# Tuning a minibinder against fission yeast cofilin

Target, the actin-binding protein cofilin from Schizosaccharomyces pombe: MSFSGVKVSPECLEAFQELKLGKSLRYVVFKMNDTKTEIVVEKKSTDKDFDTFLGDLPEKDCRYAIYDFEFNLGEGVRNKIIFISWSPDVAPIKSKMVYSSSKDTLRRAFTGIGTDIQATDFSEVAYETVLEKVTRK

Starting minibinder, 91 residues: SELEKELAEFEIFIVAFLNPDYPEELKKEAEAKQMARLFKENPGLLERLKKAAKGSPEEQQKAQEEFARTFWAWFDELEKKLNEYKKKYGQ

Predicted starting complex, target first:
């Protein structure tokens, strides 16, 4: 039994489909609404600068994100959609528990995710760390 | 004391829930202890969940929402108690 009674707003799936199929969005950041009863879209971005994405992850609270991760290992440009669960250690305990218990509800709505990342600090979502995870099996 | 035991077990539950490397059997044990307390403090909730599990998707959704509201209200109360205990005794 999941502890979460959180709903996923329709805009979350719409944003995911826009990123996956529309090819203009680079990433989407999701958060809980103020009452922690619904997951909503916080930001959609076309900005290709990975550091801009990292700057949208708050130091002291949780988020989810999807990122259309572009990389080239010498055989041409490739893209893989990653799902990030951002849960810094210093975030409020209730926030960490609500996000942890709600993750599967959101994640199951997103088909075609190639890599899942759980991170508690910026070293775990650094570009090189993400690249390594995306390119391993 | 009984309060100290309750708060210690609540804190273990939080740690187990949030730590992906926590031994699964101990995590399940910690969760079961908290669920037993939740259901003891909220008579009828468990029976309503069991009945709803056999019902329509709408009945299942309503029961899940009741469970979540009850759980998080209980969590908020215990977290306040834990924080007050730690402030008073330096833990």
């Amino acid at each position: 039994m999941s502890f979460s009674g959180v709903k996923v707003s329709p805009e979350c799936l719409e944003a995911f489909q826009e990123l996956k199929l529309g090819k203009s969005l680079r990433y989407v950041v999701f958060k809980m609404n103020d009452t922690k009863t619904e997951i909503v879209v916080e930001k959609k971005s076309t900005d290709k600068d990975f550091d801009t994405f990292l700057g949208d992850l708050p130091e002291k609270d949780c988020r989810y994100a999807i990122y259309d991760f572009e990389f080239n290992l010498g055989e041409g440009v490739r893209n893989k959609i990653i799902f990030i669960s951002w849960s810094p250690d210093v975030a409020p305990i209730k926030s960490k528990m609500v996000y942890s218990s709600s993750k599967d509800t959101l994640r199951r709505a997103f088909t075609g995710i190639g890599t899942d990342i759980q991170a508690t600090d910026f070293s775990e979502v650094a570009y090189e760390t993400v690249l390594e995870k995306v390119t391993r099996k | 004391s009984e309060l100290e035991k309750e708060l210690a077990e609540f804190e273990i539950f939080i740690v187990a829930f949030l730590n992906p490397d926590y031994p699964e059997e101990l995590k399940k044990e910690a969760e079961a202890k908290q669920m037993a307390r939740l259901f003891k403090e909220n008579p009828g909730l468990l029976e309503r969940l069991k009945k709803a599990a056999k019902g329509s998707p709408e009945e299942q959704q309503k029961a899940q929402e009741e469970f979540a509201r009850t759980f998080w209200a209980w969590f908020d109360e215990l977290e306040k108690k834990l924080n007050e205990y730690k402030k008073k005794y330096g833990q």

The site combines cofilin's N-terminal loop, around Phe3, with a helical stretch from Ile93 to Ser101; the Thr35 to Thr37 loop lies alongside. The binder covers it mainly with hydrophobic residues from helices 1 and 4, while its Asp76 forms a salt bridge with target Lys94. All structures here are computer models, and the binding effects are predicted from them rather than measured. Each variant is built on, and compared with, the best design so far, called the baseline.

## Around cofilin's Ser100 and N-terminal loop

The first substitution is Phe17Asn in binder helix 1, where the phenylalanine rests against target Phe3, Met97, Ser100 and Ser101. The variant's predicted affinity increases, and it becomes the baseline. Asn17 still touches Phe3 and Met97, and its backbone hydrogen-bonds to Ser100. A compact polar side chain may suit this serine-lined spot better than a ring.

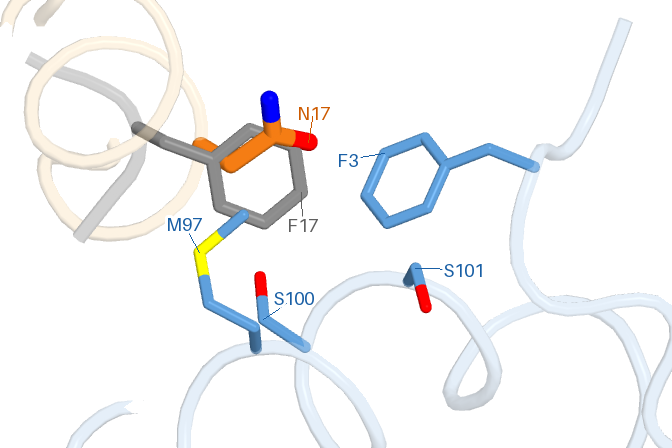
Phe17Asn, with the old side chain gray, the new one orange, and target Phe3, Met97, Ser100 and Ser101 blue. Here and below, any dashes link polar atoms that lie close in one sampled model; the text follows the consensus of the predictions, so the two can differ.

Ala68Ile enlarges a helix 4 residue that only grazes target Ser4 and Thr37. The binder's modelled hold is essentially unchanged, so the baseline stays. Ile68 reaches target Ser4 and Gly5, but binder Met35 leaves target Phe3, perhaps cancelling the gain.

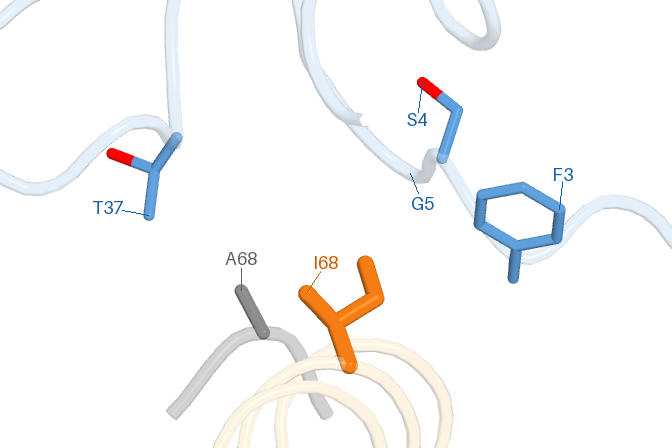
Ala68Ile beside target Phe3, Ser4, Gly5 and Thr37.

Asn17Lys replaces the new asparagine, which contacts target Phe3, Met97 and Ser100. Afterward, the computed affinity is slightly lower. Lysine keeps the packing but loses the backbone hydrogen bond to Ser100, a cost that new contacts elsewhere apparently don't cover.

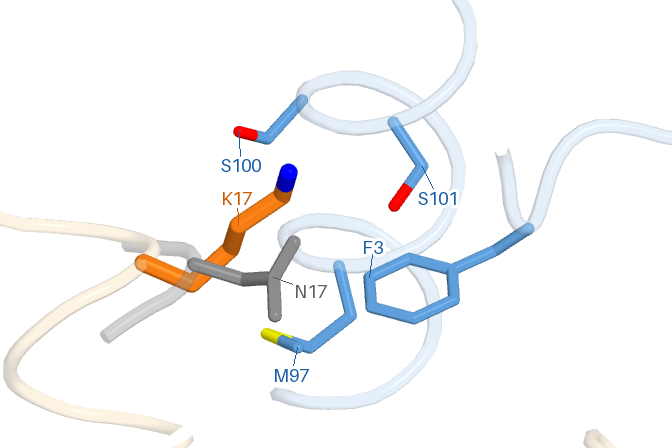
Asn17Lys beside target Phe3, Met97, Ser100 and Ser101.

## Binder helices 2 and 4

Glu41Asp in helix 2 comes with Ala63Gly in helix 4; neither original residue makes a lasting target contact. This variant is expected to keep about the baseline's affinity and isn't adopted. The new residues don't engage cofilin either, which probably explains the result, although binder Glu31 picks up target Met1.

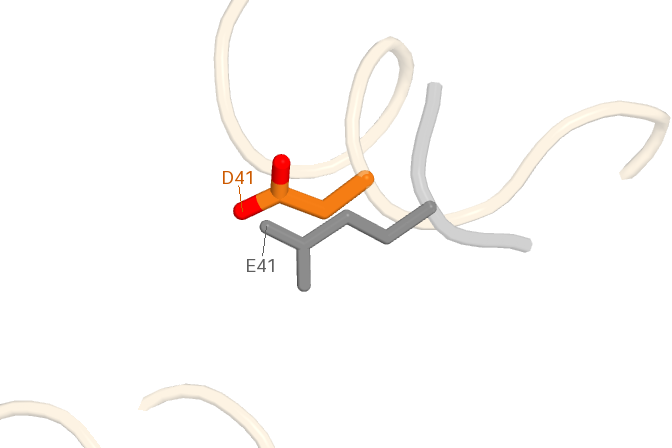
Glu41Asp, with no target residue near enough to draw.

Met35Val and Gln64Asn shorten two binder side chains. Met35 lies against target Phe3, while Gln64 touches target Gly5 and hydrogen-bonds to its backbone. Predicted engagement with cofilin fades. Val35 meets target Met1 instead of Phe3, and Asn64 hardly reaches Gly5. Lost reach is a plausible cause, but either substitution could be responsible.

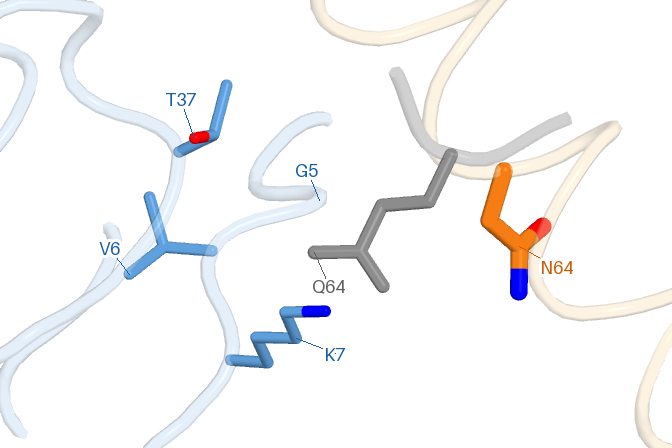
Gln64Asn beside target Gly5, Val6, Lys7 and Thr37.

Glu79Tyr changes a helix 4 residue that just brushes target Ile93 and Lys94. Predicted affinity is roughly maintained, and Glu79 stays. The tyrosine settles on Ile93, but binder Ile14 loses that residue, and binder Phe75 and Asp76 stop packing against Lys94. Even with an added hydrogen bond from binder Asn17 to target Ser100, this looks like an even trade.

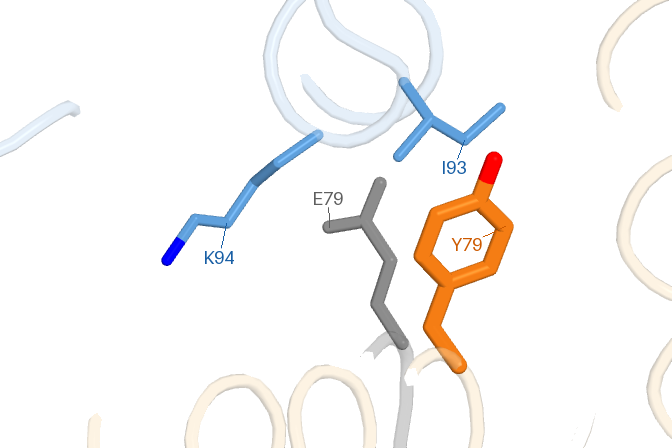
Glu79Tyr beside target Ile93 and Lys94.

Phe67His swaps a helix 4 ring that leans on target Phe3 for a smaller, polar one. The modelled hold loosens. His67 hydrogen-bonds to the backbone of Phe3 but gives up the packing, suggesting that nonpolar surface is worth more here.

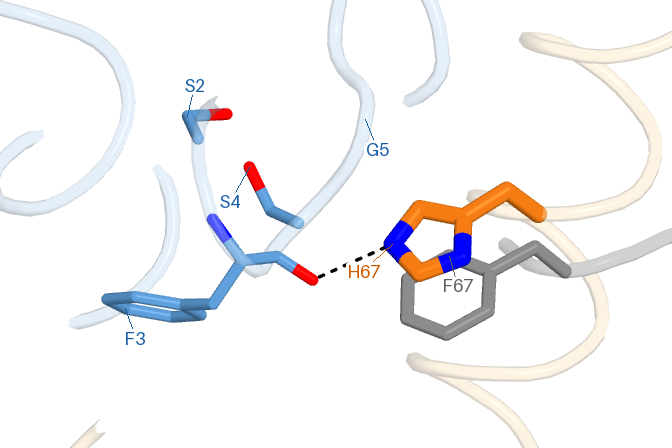
Phe67His beside target Ser2, Phe3, Ser4 and Gly5.

## Helix 1 against cofilin's Met97

Ile14Tyr alters a binder residue nestled against target Ile93 and Met97. After this substitution, computed affinity is lower. Tyr14 scarcely contacts either one, the binder shifts, and its Trp72, Phe75 and Asp76 lose packing on the target helix. The ring is probably too large for the space.

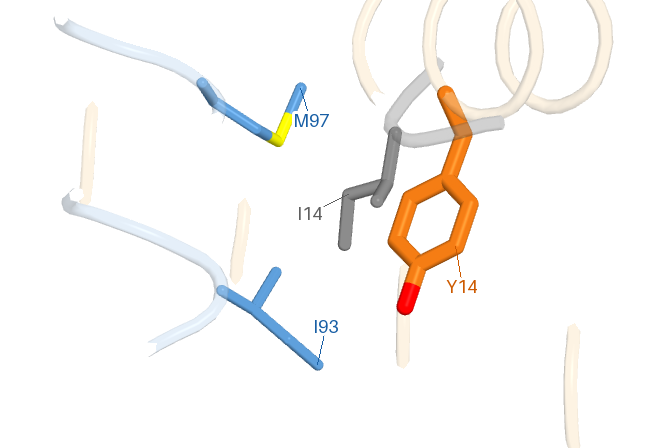
Ile14Tyr beside target Ile93 and Met97.

Asn17Val puts a branched hydrophobe where asparagine meets target Phe3, Met97 and Ser100. The variant is predicted to lose affinity. Valine preserves all three contacts, including the backbone hydrogen bond, so that bond alone can't explain asparagine's advantage. The cost may be indirect: packing is lost between binder Trp72 and target Met97, and between binder Asp76 and target Lys94.

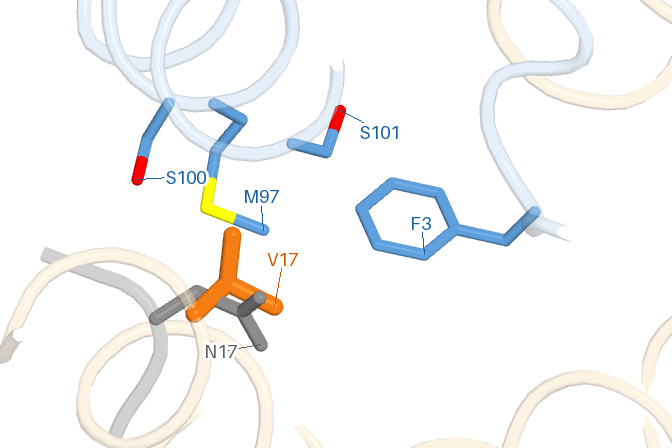
Asn17Val beside target Phe3, Met97, Ser100 and Ser101.

## Helix 4 and its neighbors across the site

Ala68Ile returns, now with Arg69Ile. Binder Ala68 only skims target Ser4 and Thr37, and Arg69 has no consistent partner on cofilin. Modelled engagement intensifies, and both substitutions join Asn17 in the baseline. Ile68 sits against target Val6 and Thr37, and Ile69 against Thr35 and Thr37. Binder Gln64 and Phe67 also gain target Ser2, though Asn17 loses Phe3. The isoleucines plausibly form a nonpolar patch suited to the valine and threonine methyl groups. Ala68Ile alone is neutral, so Ile69 seems to matter, whether independently or through the pairing.

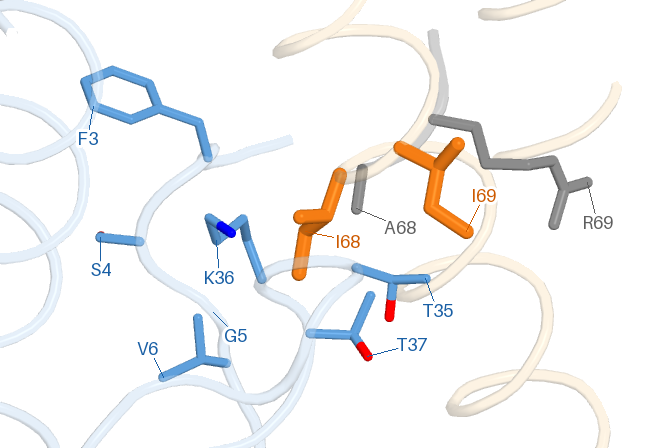
Ala68Ile and Arg69Ile beside target Phe3 to Val6 and Thr35 to Thr37.

Next, Asn17Phe is paired with Phe67His. Binder Asn17 now contacts target Met97 and Ser100, while Phe67 covers target Ser2 and Phe3. The variant's predicted affinity decreases. Phe17 keeps the backbone hydrogen bond and adds target Met1 and Phe3, but His67 retains only Ser2, and binder Ile14 loses Met97. The result agrees with the earlier single substitutions, though the two effects can't be separated here.

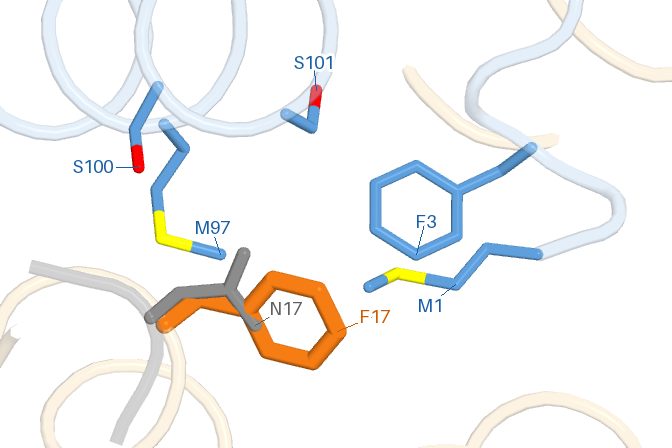
Asn17Phe beside target Met1, Phe3, Met97, Ser100 and Ser101.

Glu79Tyr is tried on this baseline, where the glutamate still only brushes target Ile93 and Lys94. The computed hold loosens. Tyr79 again gains Ile93 as binder Ile14 loses it. Despite some gains elsewhere, binder Phe39 also leaves target Met1, and Gln64 loses its hydrogen bond to target Ser2. Those losses may explain why a previously neutral substitution now has a cost.

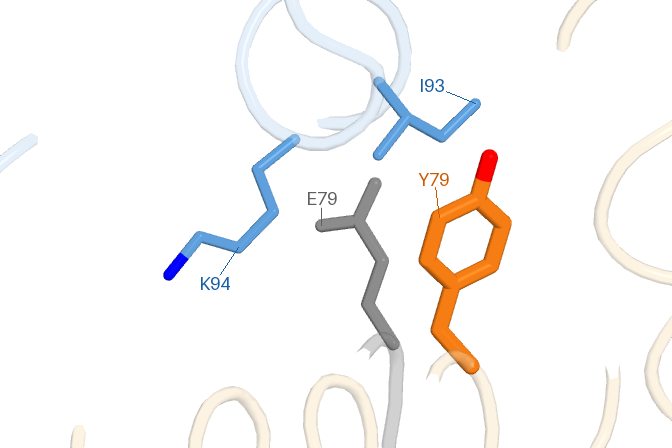
Glu79Tyr with target Ile93 and Lys94.

Phe67Met replaces the binder ring lying on target Ser2 and Phe3 with a flexible, nonpolar chain. Afterward, predicted affinity is slightly higher, and Met67 enters the baseline. It touches only Ser2, and binder Phe39 loses target Met1, but neighboring Ile68 now reaches Phe3. Methionine may give Ile68 room while keeping the area hydrophobic, as histidine would not.

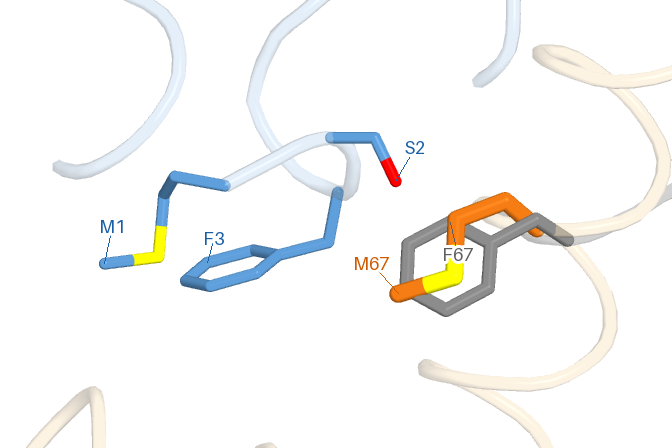
Phe67Met beside target Met1, Ser2 and Phe3.

Asn17Gln comes with Phe71Ile. Binder Asn17 contacts target Met97 and Ser100, and Phe71 in helix 4 presses against target Phe3. This variant is expected to lose a great deal of affinity. Both new residues keep those partners, so their own contacts don't explain the drop. Elsewhere, binder Ile14 loses target Ile93, Gln64 loses contacts with the N-terminal loop, and helix 2 gains some there. That suggests a rearranged interface, which either substitution could cause.

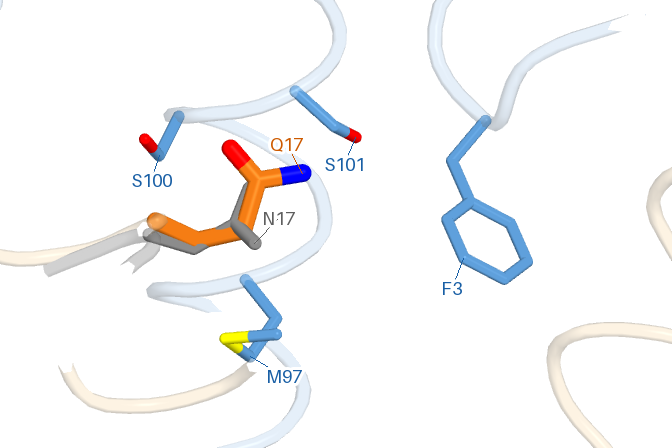
Asn17Gln beside target Phe3, Met97, Ser100 and Ser101.

Glu31Met changes a helix 2 residue with no persistent target contact. Predicted engagement remains about steady, and the baseline stands. Met31 doesn't settle on cofilin either, and the gains and losses that other residues make along the N-terminal loop appear to balance.

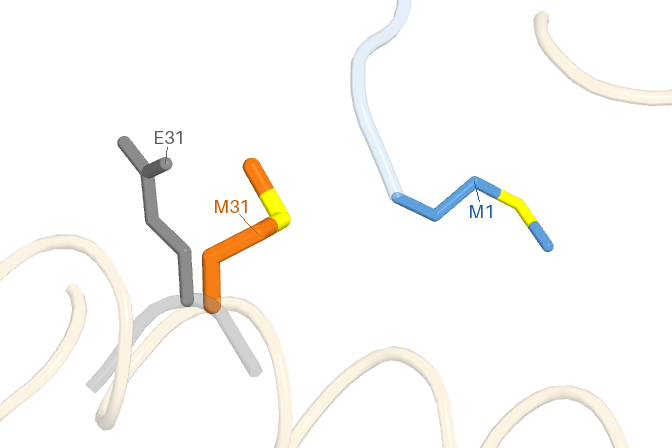
Glu31Met near target Met1.

## The whole interface

The best design overall carries Phe17Asn, Phe67Met, Ala68Ile and Arg69Ile, and is predicted to bind far better than the start.

Its sequence: SELEKELAEFEIFIVANLNPDYPEELKKEAEAKQMARLFKENPGLLERLKKAAKGSPEEQQKAQEEMIITFWAWFDELEKKLNEYKKKYGQ

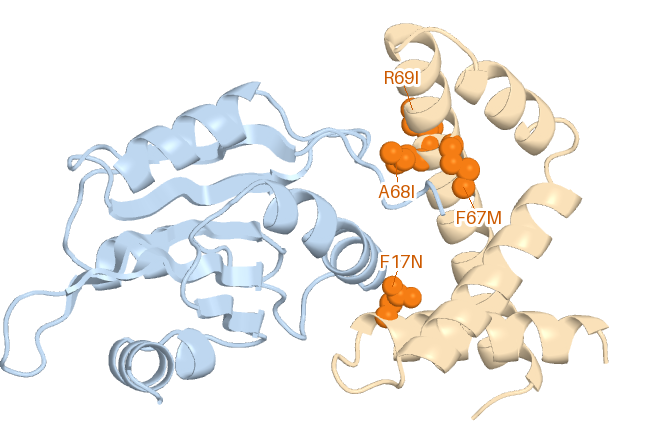
The final complex, with cofilin pale blue, the binder pale orange, and side chains that differ from the start as orange spheres.

The predictions favor a hydrophobic face over target Phe3 and Met97, supplied by binder Phe13, Ile14, Leu18, Met35, Phe71, Trp72 and Phe75. Beside it, Asp76 pairs with target Lys94, and Gln64 reaches the N-terminal backbone. Apart from Ile14, none of these is varied alone, so their roles rest mostly on modelled contacts.

Around that core, the models prefer a compact, polar asparagine at binder position 17, a nonpolar residue at 67 (methionine slightly ahead of phenylalanine), and isoleucines at both 68 and 69, facing target Val6, Thr35 and Thr37. They argue against tyrosine at 14 or 79, histidine at 67, shortening 35 and 64 together, and especially combining Gln17 with Ile71. Substitutions confined to positions that stay clear of cofilin make little predicted difference.